Student: The target is an oxidoreductase from Streptomyces, with this sequence: MSYPYELGGEALWDAGYHSGRLYASLARGAAESVGLPTGLTETPHGSCDIDLPTFRAFVQGLYARYSSTSHPVTHGLARGLLVTSLVLLERAGAPLTLKPEHEEALGEEKTAFAHAMGDGEQGRSLG

The starting binder is a nanobody, numbered sequentially along its chain: QVQLQESGGGLVQAGGSLRLSCAASGNISRIRIMGWYRQAPGKEREFVAAITSDGQAAYADSVKGRFTISRDNAKNTVYLQMNSLKPEDTAVYYCASRYGKYWGQGTQVTVSS

Here is the predicted structure of the unmutated complex.
Amino acid sequence: MSYPYELGGEALWDAGYHSGRLYASLARGAAESVGLPTGLTETPHGSCDIDLPTFRAFVQGLYARYSSTSHPVTHGLARGLLVTSLVLLERAGAPLTLKPEHEEALGEEKTAFAHAMGDGEQGRSLG
Amino acid sequence: QVQLQESGGGLVQAGGSLRLSCAASGNISRIRIMGWYRQAPGKEREFVAAITSDGQAAYADSVKGRFTISRDNAKNTVYLQMNSLKPEDTAVYYCASRYGKYWGQGTQVTVSS
């Protein structure tokens, strides 16, 4: 069973049930820490609706936390959530501008995550 | 096979306004998210604004409060209202679909001081 993440009726990520539910739980937990709502709403049909301006602001908050420190535990706890979120924003056509050192540091993981996440459009692998 | 055509660019004094349009044609049933990007000389293309078919909008911090994206679904046209223009807004503005799969040819916006 899947757990799609949808924006405007389009699936940006057709997640596996467990991975999709885990991402939502991690985002909800991080929302308390960054002081912003996630912009993610679970539907009765086992999917998650994205509110684009709210979600983008939330991801900016995640990135601000990541950018404000080089503490390895903080980066390690935040990295998977941040990278997944950045891929979703790129698919939404509303990417963030990252500092060059972070583009370098996260680039391989973003590519790997994007492949593992597939896409909802033709011509890409689905995970 | 989607074609995107921008219009409305031009030369304007700082503090002025312009309204850009992007008309989509072809097999447009797959176009649910549209956006504006811009590229100044010597710089990388950057995100400006995006809008979904149900009207959700997001903006780059540098334009928030000054630019408004809107959409007329009946005409398959997306607009960018640019107010309080600054010389730093000078760029070629591109309309694009989700993932940048379809791009327009661009329209030049020049803001003089």

Where do they meet?

Tutor: The site takes in target strand residues such as L7 and E10, helix residues such as L52, R56 and R91, and loops around G93 and E121. All structures here are computed, and whether a replacement helps or hurts binding is likewise calculated, not measured. Each mutant is compared with the template, meaning the best design so far.

Student: Consider R98Y in the binder's CDR3, where the arginine forms salt bridges with target E10 and E121. Does it raise, lower or preserve binding?

Tutor: It is predicted to lower it sharply, and no reliable pose emerges. Neutral tyrosine cannot pair with those glutamates, so this template probably depends on the charge.

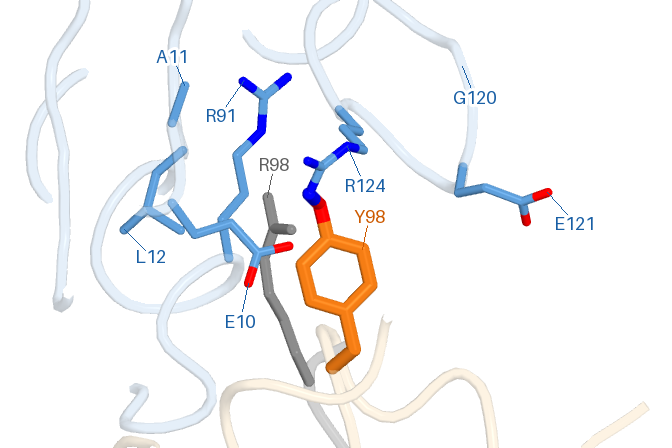
R98Y near target E10 and E121, with the old side chain gray, the new one orange and target residues blue. These views use one predicted model apiece and draw its polar contacts as dashes; only those that persist from model to model count as bonds in the text.

Student: In CDR1, binder R32 lies against target E10. In CDR2, the backbone of Y59 hydrogen-bonds to target R56. Will R32Y/Y59D let the binder engage more strongly?

Tutor: No, far less strongly in the prediction, with no dependable placement. Losing a positive charge beside E10 could matter, but the two replacements cannot be separated.

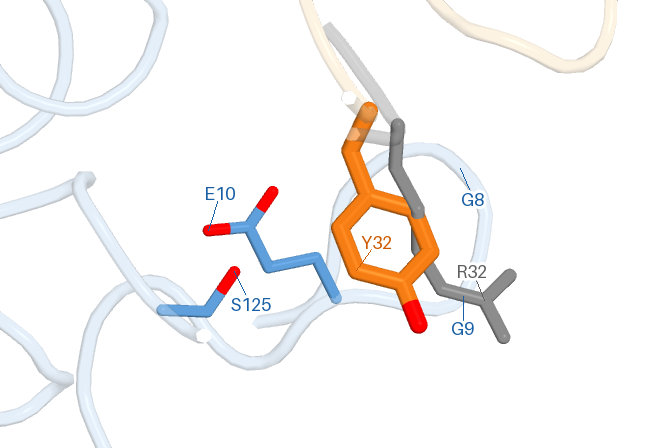
R32Y beside target G8, G9 and E10.

Student: Binder Q56, in CDR2, hydrogen-bonds to the backbone of target L52. Is the Q56Y version a better binder than the template?

Tutor: No, it is predicted to be much poorer, and its position is uncertain. A rigid ring may not fit where the slender amide reaches the backbone.

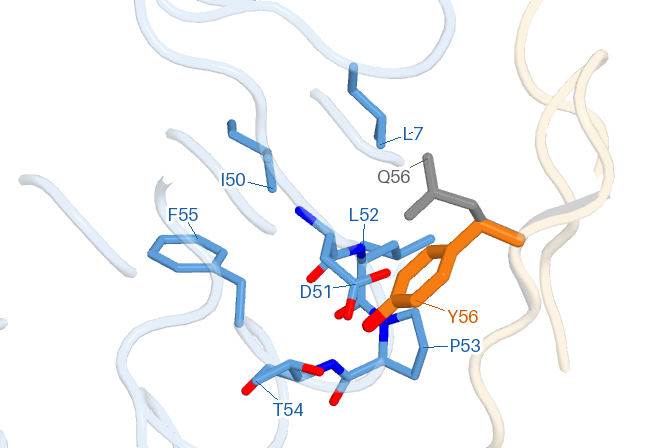
Q56Y near target D51, L52 and P53.

Student: Binder G100, in CDR3, has no consistent contact. Good or bad for binding: G100M?

Tutor: Very good, by the prediction, so it becomes the template. Methionine rests against target L126, while binder R98 loses its salt bridge to target E10. The added hydrophobic surface plausibly helps, and replacing a flexible glycine may also reshape the loop.

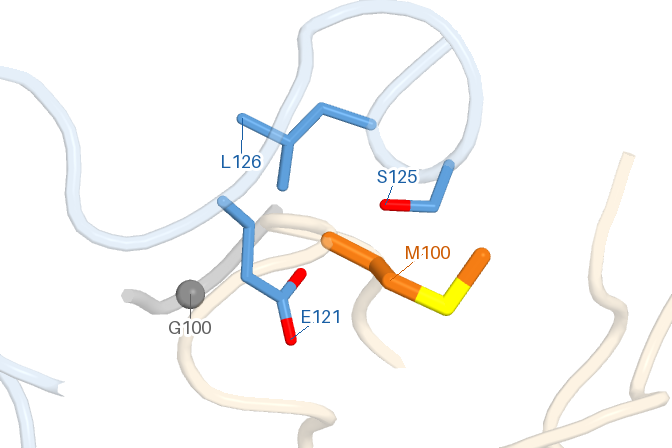
G100M with target E121, S125 and L126.

Student: Binder R98 now has no stable partner, and Y99 lies against target L12, R91, G120 and E121. Tell me what R98Y/Y99R does to affinity.

Tutor: It raises predicted affinity, and both replacements join the template. Binder R99 forms a salt bridge with target E10 and a hydrogen bond to the backbone of target A11, while Y98 settles against target E90 and G93. Unlike the earlier R98Y, this mutant gives up an idle arginine and supplies another next door. That may explain the difference, though neither replacement can claim the gain alone.

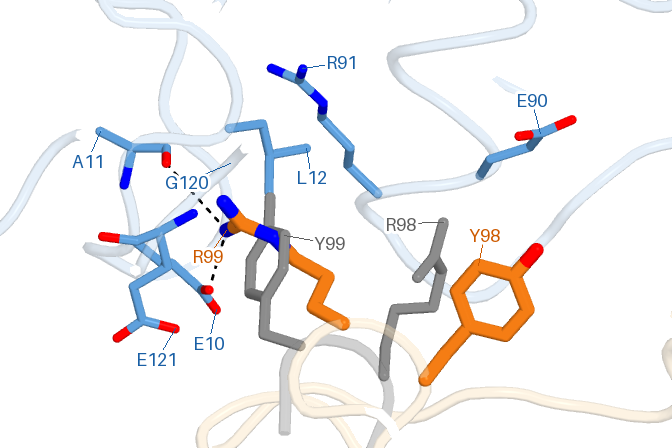
R98Y/Y99R among target E10, A11, E90 and R91.

Student: Consider Y98Q, which removes that ring from target E90 and G93. Does it raise, lower or preserve binding?

Tutor: It preserves predicted binding, and the template stays. Glutamine finds no lasting contact, while binder R99 gains a salt bridge to target D119 and leaves target L12. Either the ring adds little here or the rearrangement compensates.

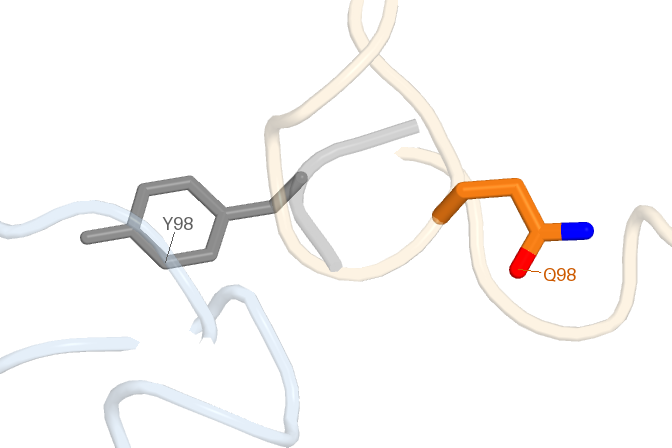
Y98Q, with no target residue near enough to draw.

Student: Binder I33, in CDR1, nestles against target L7 and A92. Will I33Y make the binder engage more strongly?

Tutor: No, it is expected to engage far more weakly, and no convincing complex forms. This small hydrophobic patch probably lacks room for tyrosine.

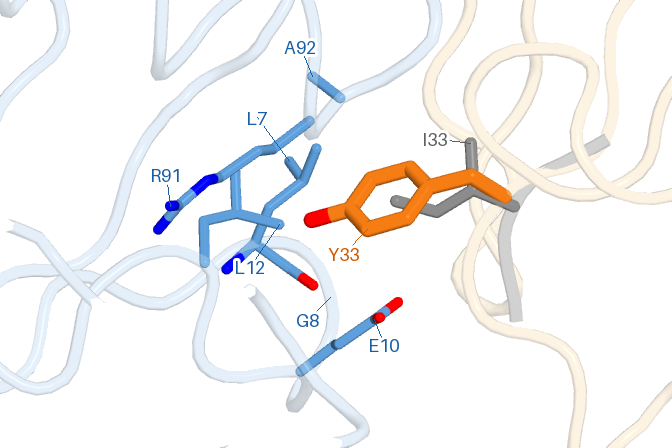
I33Y near target L7, E10 and A92.

Student: In CDR2, binder D54 grazes target G8, and Q56 still bonds to the backbone of target L52. Is D54E/Q56F a better binder?

Tutor: No, a much poorer one in the prediction, without a trustworthy pose. The resemblance to Q56Y makes the ring a suspect, but D54E could contribute.

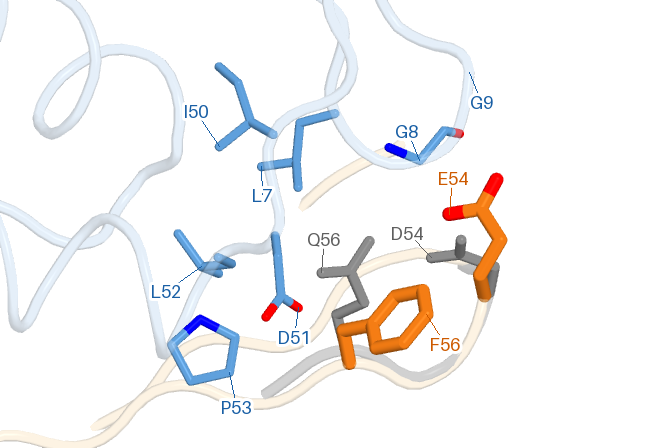
D54E/Q56F near target G8, D51 and L52.

Student: Back to binder I33, against target L7 and A92. Good or bad for binding: I33T?

Tutor: Neither, as modelled, so isoleucine stays. Threonine only brushes target L7, E10 and A92, and binder M100 takes over from Y98 against target E90 and G93, also reaching target P95. Position 33 seems to tolerate shrinking much better than growing.

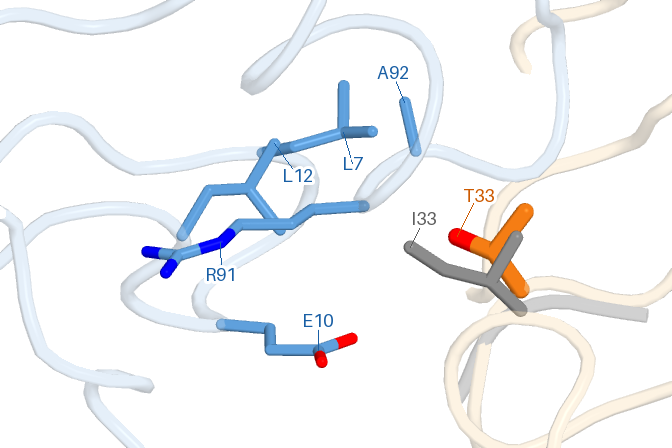
I33T with target L7, E10 and A92.

Student: Binder T52, in CDR2, also leans on target L7. Tell me what T52F does to affinity.

Tutor: It lowers predicted affinity steeply and leaves the pose unresolved. Phenylalanine suits a leucine chemically, so the likelier problem is its bulk.

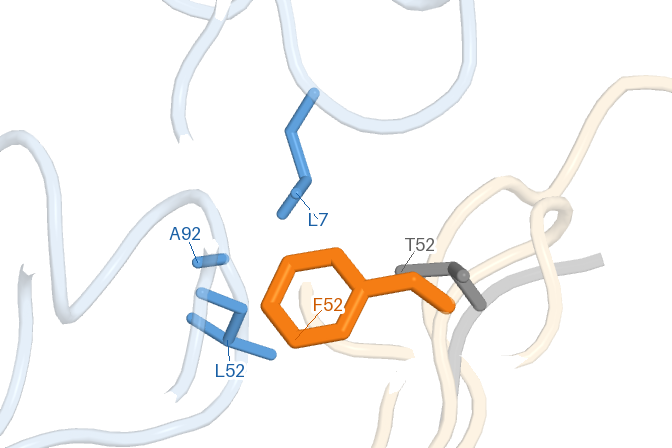
T52F near target L7, L52 and A92.

Student: Consider I28P in CDR1, where the isoleucine makes no regular contact with the target. Does it raise, lower or preserve binding?

Tutor: It raises predicted binding and is carried forward. Proline stays clear of the target too, but binder R30 gains a salt bridge to target E121, and R32 trades its packing on target E10 for a hydrogen bond to the backbone of target G9. Binder Y98 moves from target E90 and G93 to E121. Proline restricts the backbone, so it may hold CDR1 in a useful shape.

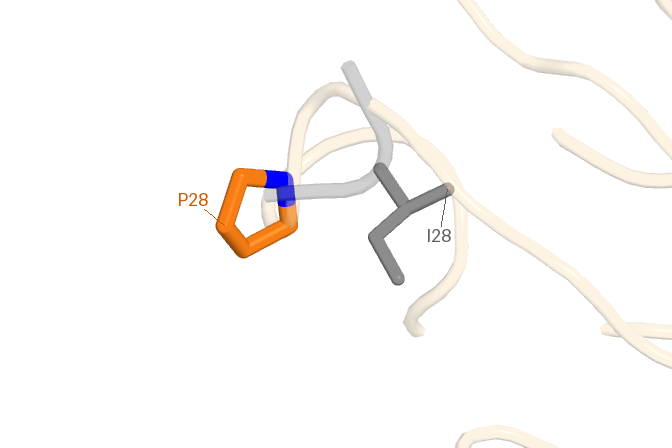
I28P, with no target residue within drawing range.

Student: Binder A58, in CDR2, sits against target L52. Will A58Y give stronger engagement?

Tutor: No, far weaker by the calculation, with no credible placement. Where a single methyl group already reaches the target, a ring probably pushes the surfaces apart.

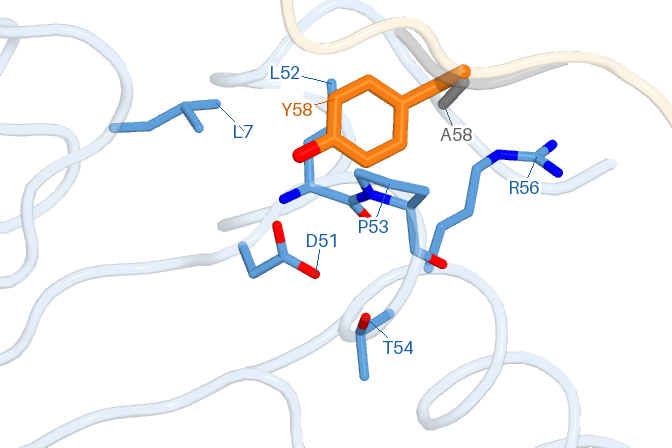
A58Y near target L52, P53 and R56.

Student: Binder Y98 now lies along target E121 and hydrogen-bonds to the backbone of target G120. Is Y98I a better binder?

Tutor: No, it is predicted to be poorer. Isoleucine keeps neither contact, binder R32 loses its bond to target G9, and M100 leaves target G93. A short, branched side chain may be unable to follow the target loop in this template.

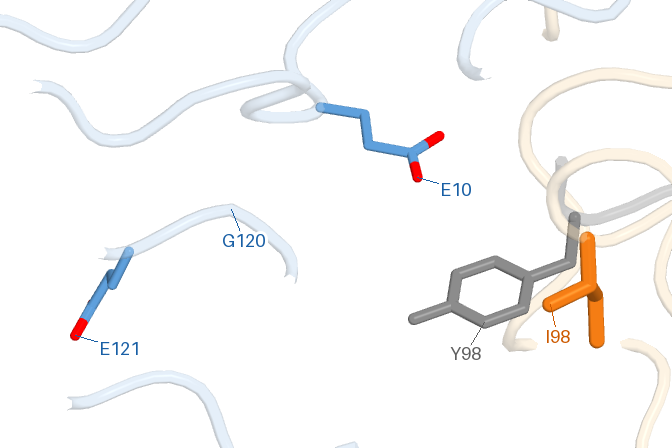
Y98I with target E10, G120 and E121.

Student: Binder A57 just skims target P53, and A58 touches target L52. Good or bad for binding: A57I/A58P?

Tutor: Very bad, in the prediction, and no pose is convincing. Proline might distort the binder's strand or isoleucine might crowd it, but this pair cannot tell us which.

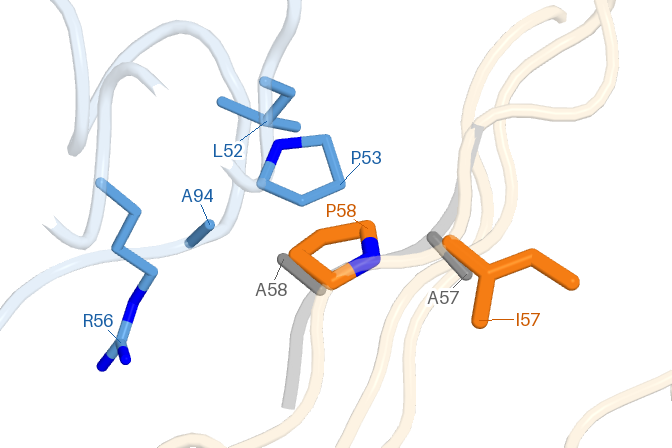
A57I/A58P near target L52, P53 and R56.

Student: Tell me what Y98F does to affinity, given the tyrosine's contacts with target G120 and E121.

Tutor: It leaves predicted affinity about unchanged, and tyrosine stays. Phenylalanine loses the hydrogen bond but still lies against target E121. Set beside Y98I, this suggests that the ring matters more than the hydroxyl in this template.

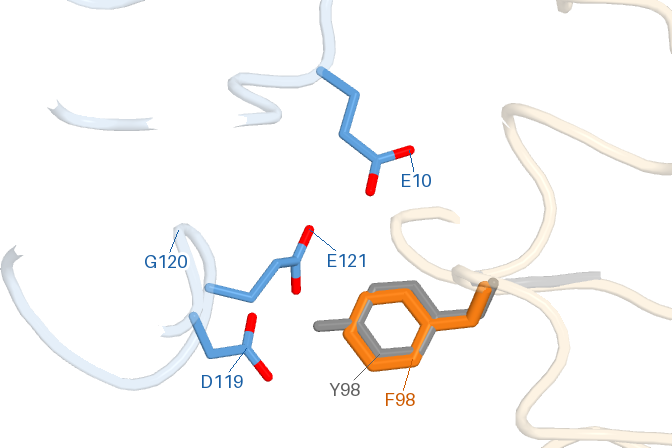
Y98F with target D119, G120 and E121.

Student: Binder R99 pairs with target E10 and bonds to the backbone of target A11 and G120, while binder K101 pairs with target E121. Consider R99H/K101S. Does it raise, lower or preserve binding?

Tutor: It lowers predicted binding greatly. Histidine makes backbone hydrogen bonds to target R91 and E121, but serine hardly reaches E121, and both salt bridges vanish. Losing two positive charges at an acidic patch is the likely cause, though each one's share is unknown.

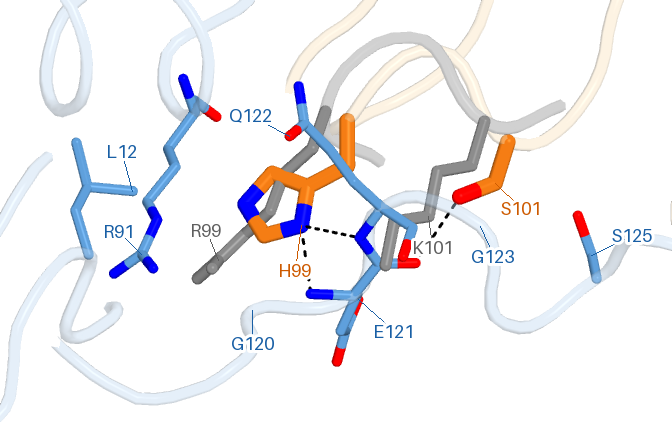
R99H/K101S near target R91, G120 and E121.

Student: Will A57Q, at the binder alanine that skims target P53, give stronger engagement?

Tutor: No, about the same in the model, so the template stands. Glutamine touches target P53 just as lightly, and binder Q56 adds some packing against target L52. Position 57 probably points mostly away from the interface.

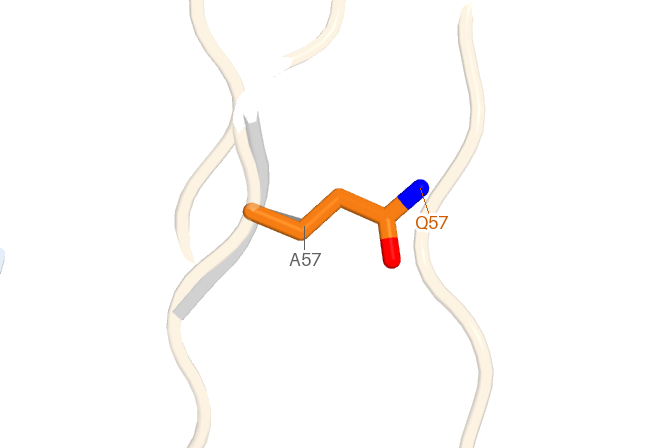
A57Q, with no target residue close enough to show.

Student: Binder D54 makes only glancing contact with target G8. Is D54L a better binder?

Tutor: No, the two are predicted to be on par, and aspartate stays. Leucine fits against target G8, but binder Q56 loses its hydrogen bond to target L52. Those effects may cancel, or both may be minor.

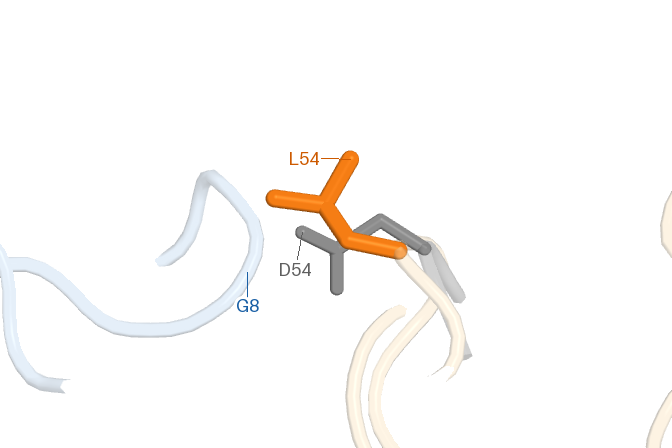
D54L beside target G8.

Student: Binder R99 holds target E10, A11 and G120, but also sits close to the like-charged target R91. Good or bad for binding: R99Q?

Tutor: Very bad, as computed. Glutamine only grazes its neighbours, binder R30 and Y98 lose target E121, and R32 loses target G9. Arginine's charge and reach appear to outweigh any repulsion from target R91, and may steady the surrounding contacts.

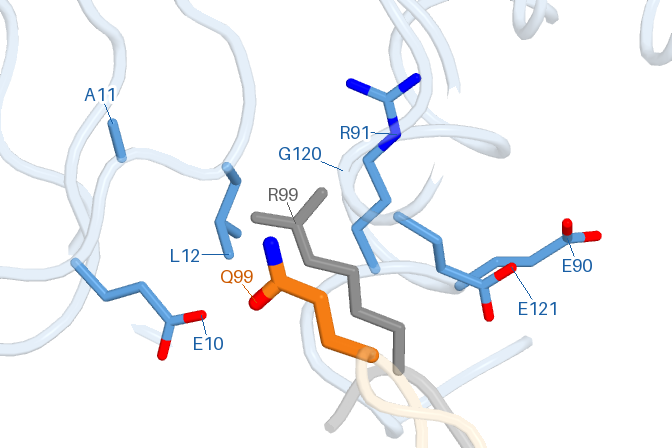
R99Q among target E10, A11, R91 and G120.

Student: Which design comes out best overall?

Tutor: The one carrying I28P/R98Y/Y99R/G100M. It is predicted to bind far better than the start, with a confidently modelled interface. Its sequence is: QVQLQESGGGLVQAGGSLRLSCAASGNPSRIRIMGWYRQAPGKEREFVAAITSDGQAAYADSVKGRFTISRDNAKNTVYLQMNSLKPEDTAVYYCASYRMKYWGQGTQVTVSS

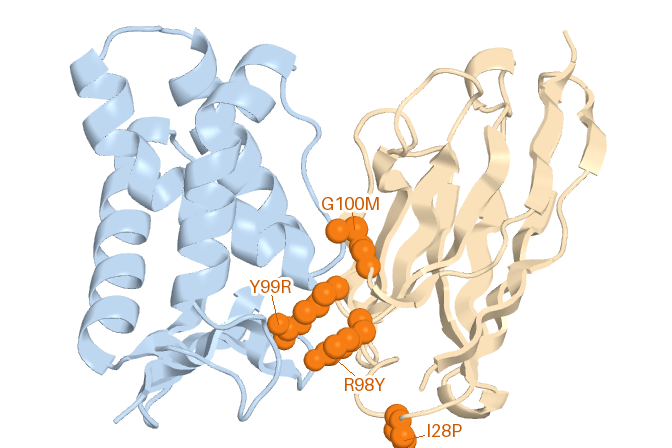
The final complex, with the target pale blue, the binder pale orange and side chains that differ from the start as orange spheres.

Student: So what does this target want from a binder?

Tutor: The predictions favor positive charge facing target E10 and E121, above all from binder R99, accompanied by R30 and K101. They favor methionine at binder 100, which ends up against target E90, G93 and P95, an aromatic ring at 98 once the rest is in place, and proline at 28, apparently to shape CDR1.

Around target L7, L52 and A92, they favor compact side chains: isoleucine or threonine at binder 33, threonine at 52 and alanine at 58, with Q56 reaching the target backbone. Binder Y37, F47, Y59 and D61 keep their contacts with target G93, P95, R56 and Q60 respectively, though none is tested alone. Binder 54 and 57 each tolerate a replacement without gain.

What the predictions argue against is putting aromatic rings at binder 33, 52, 56 or 58, or removing the arginine that pairs with target E10.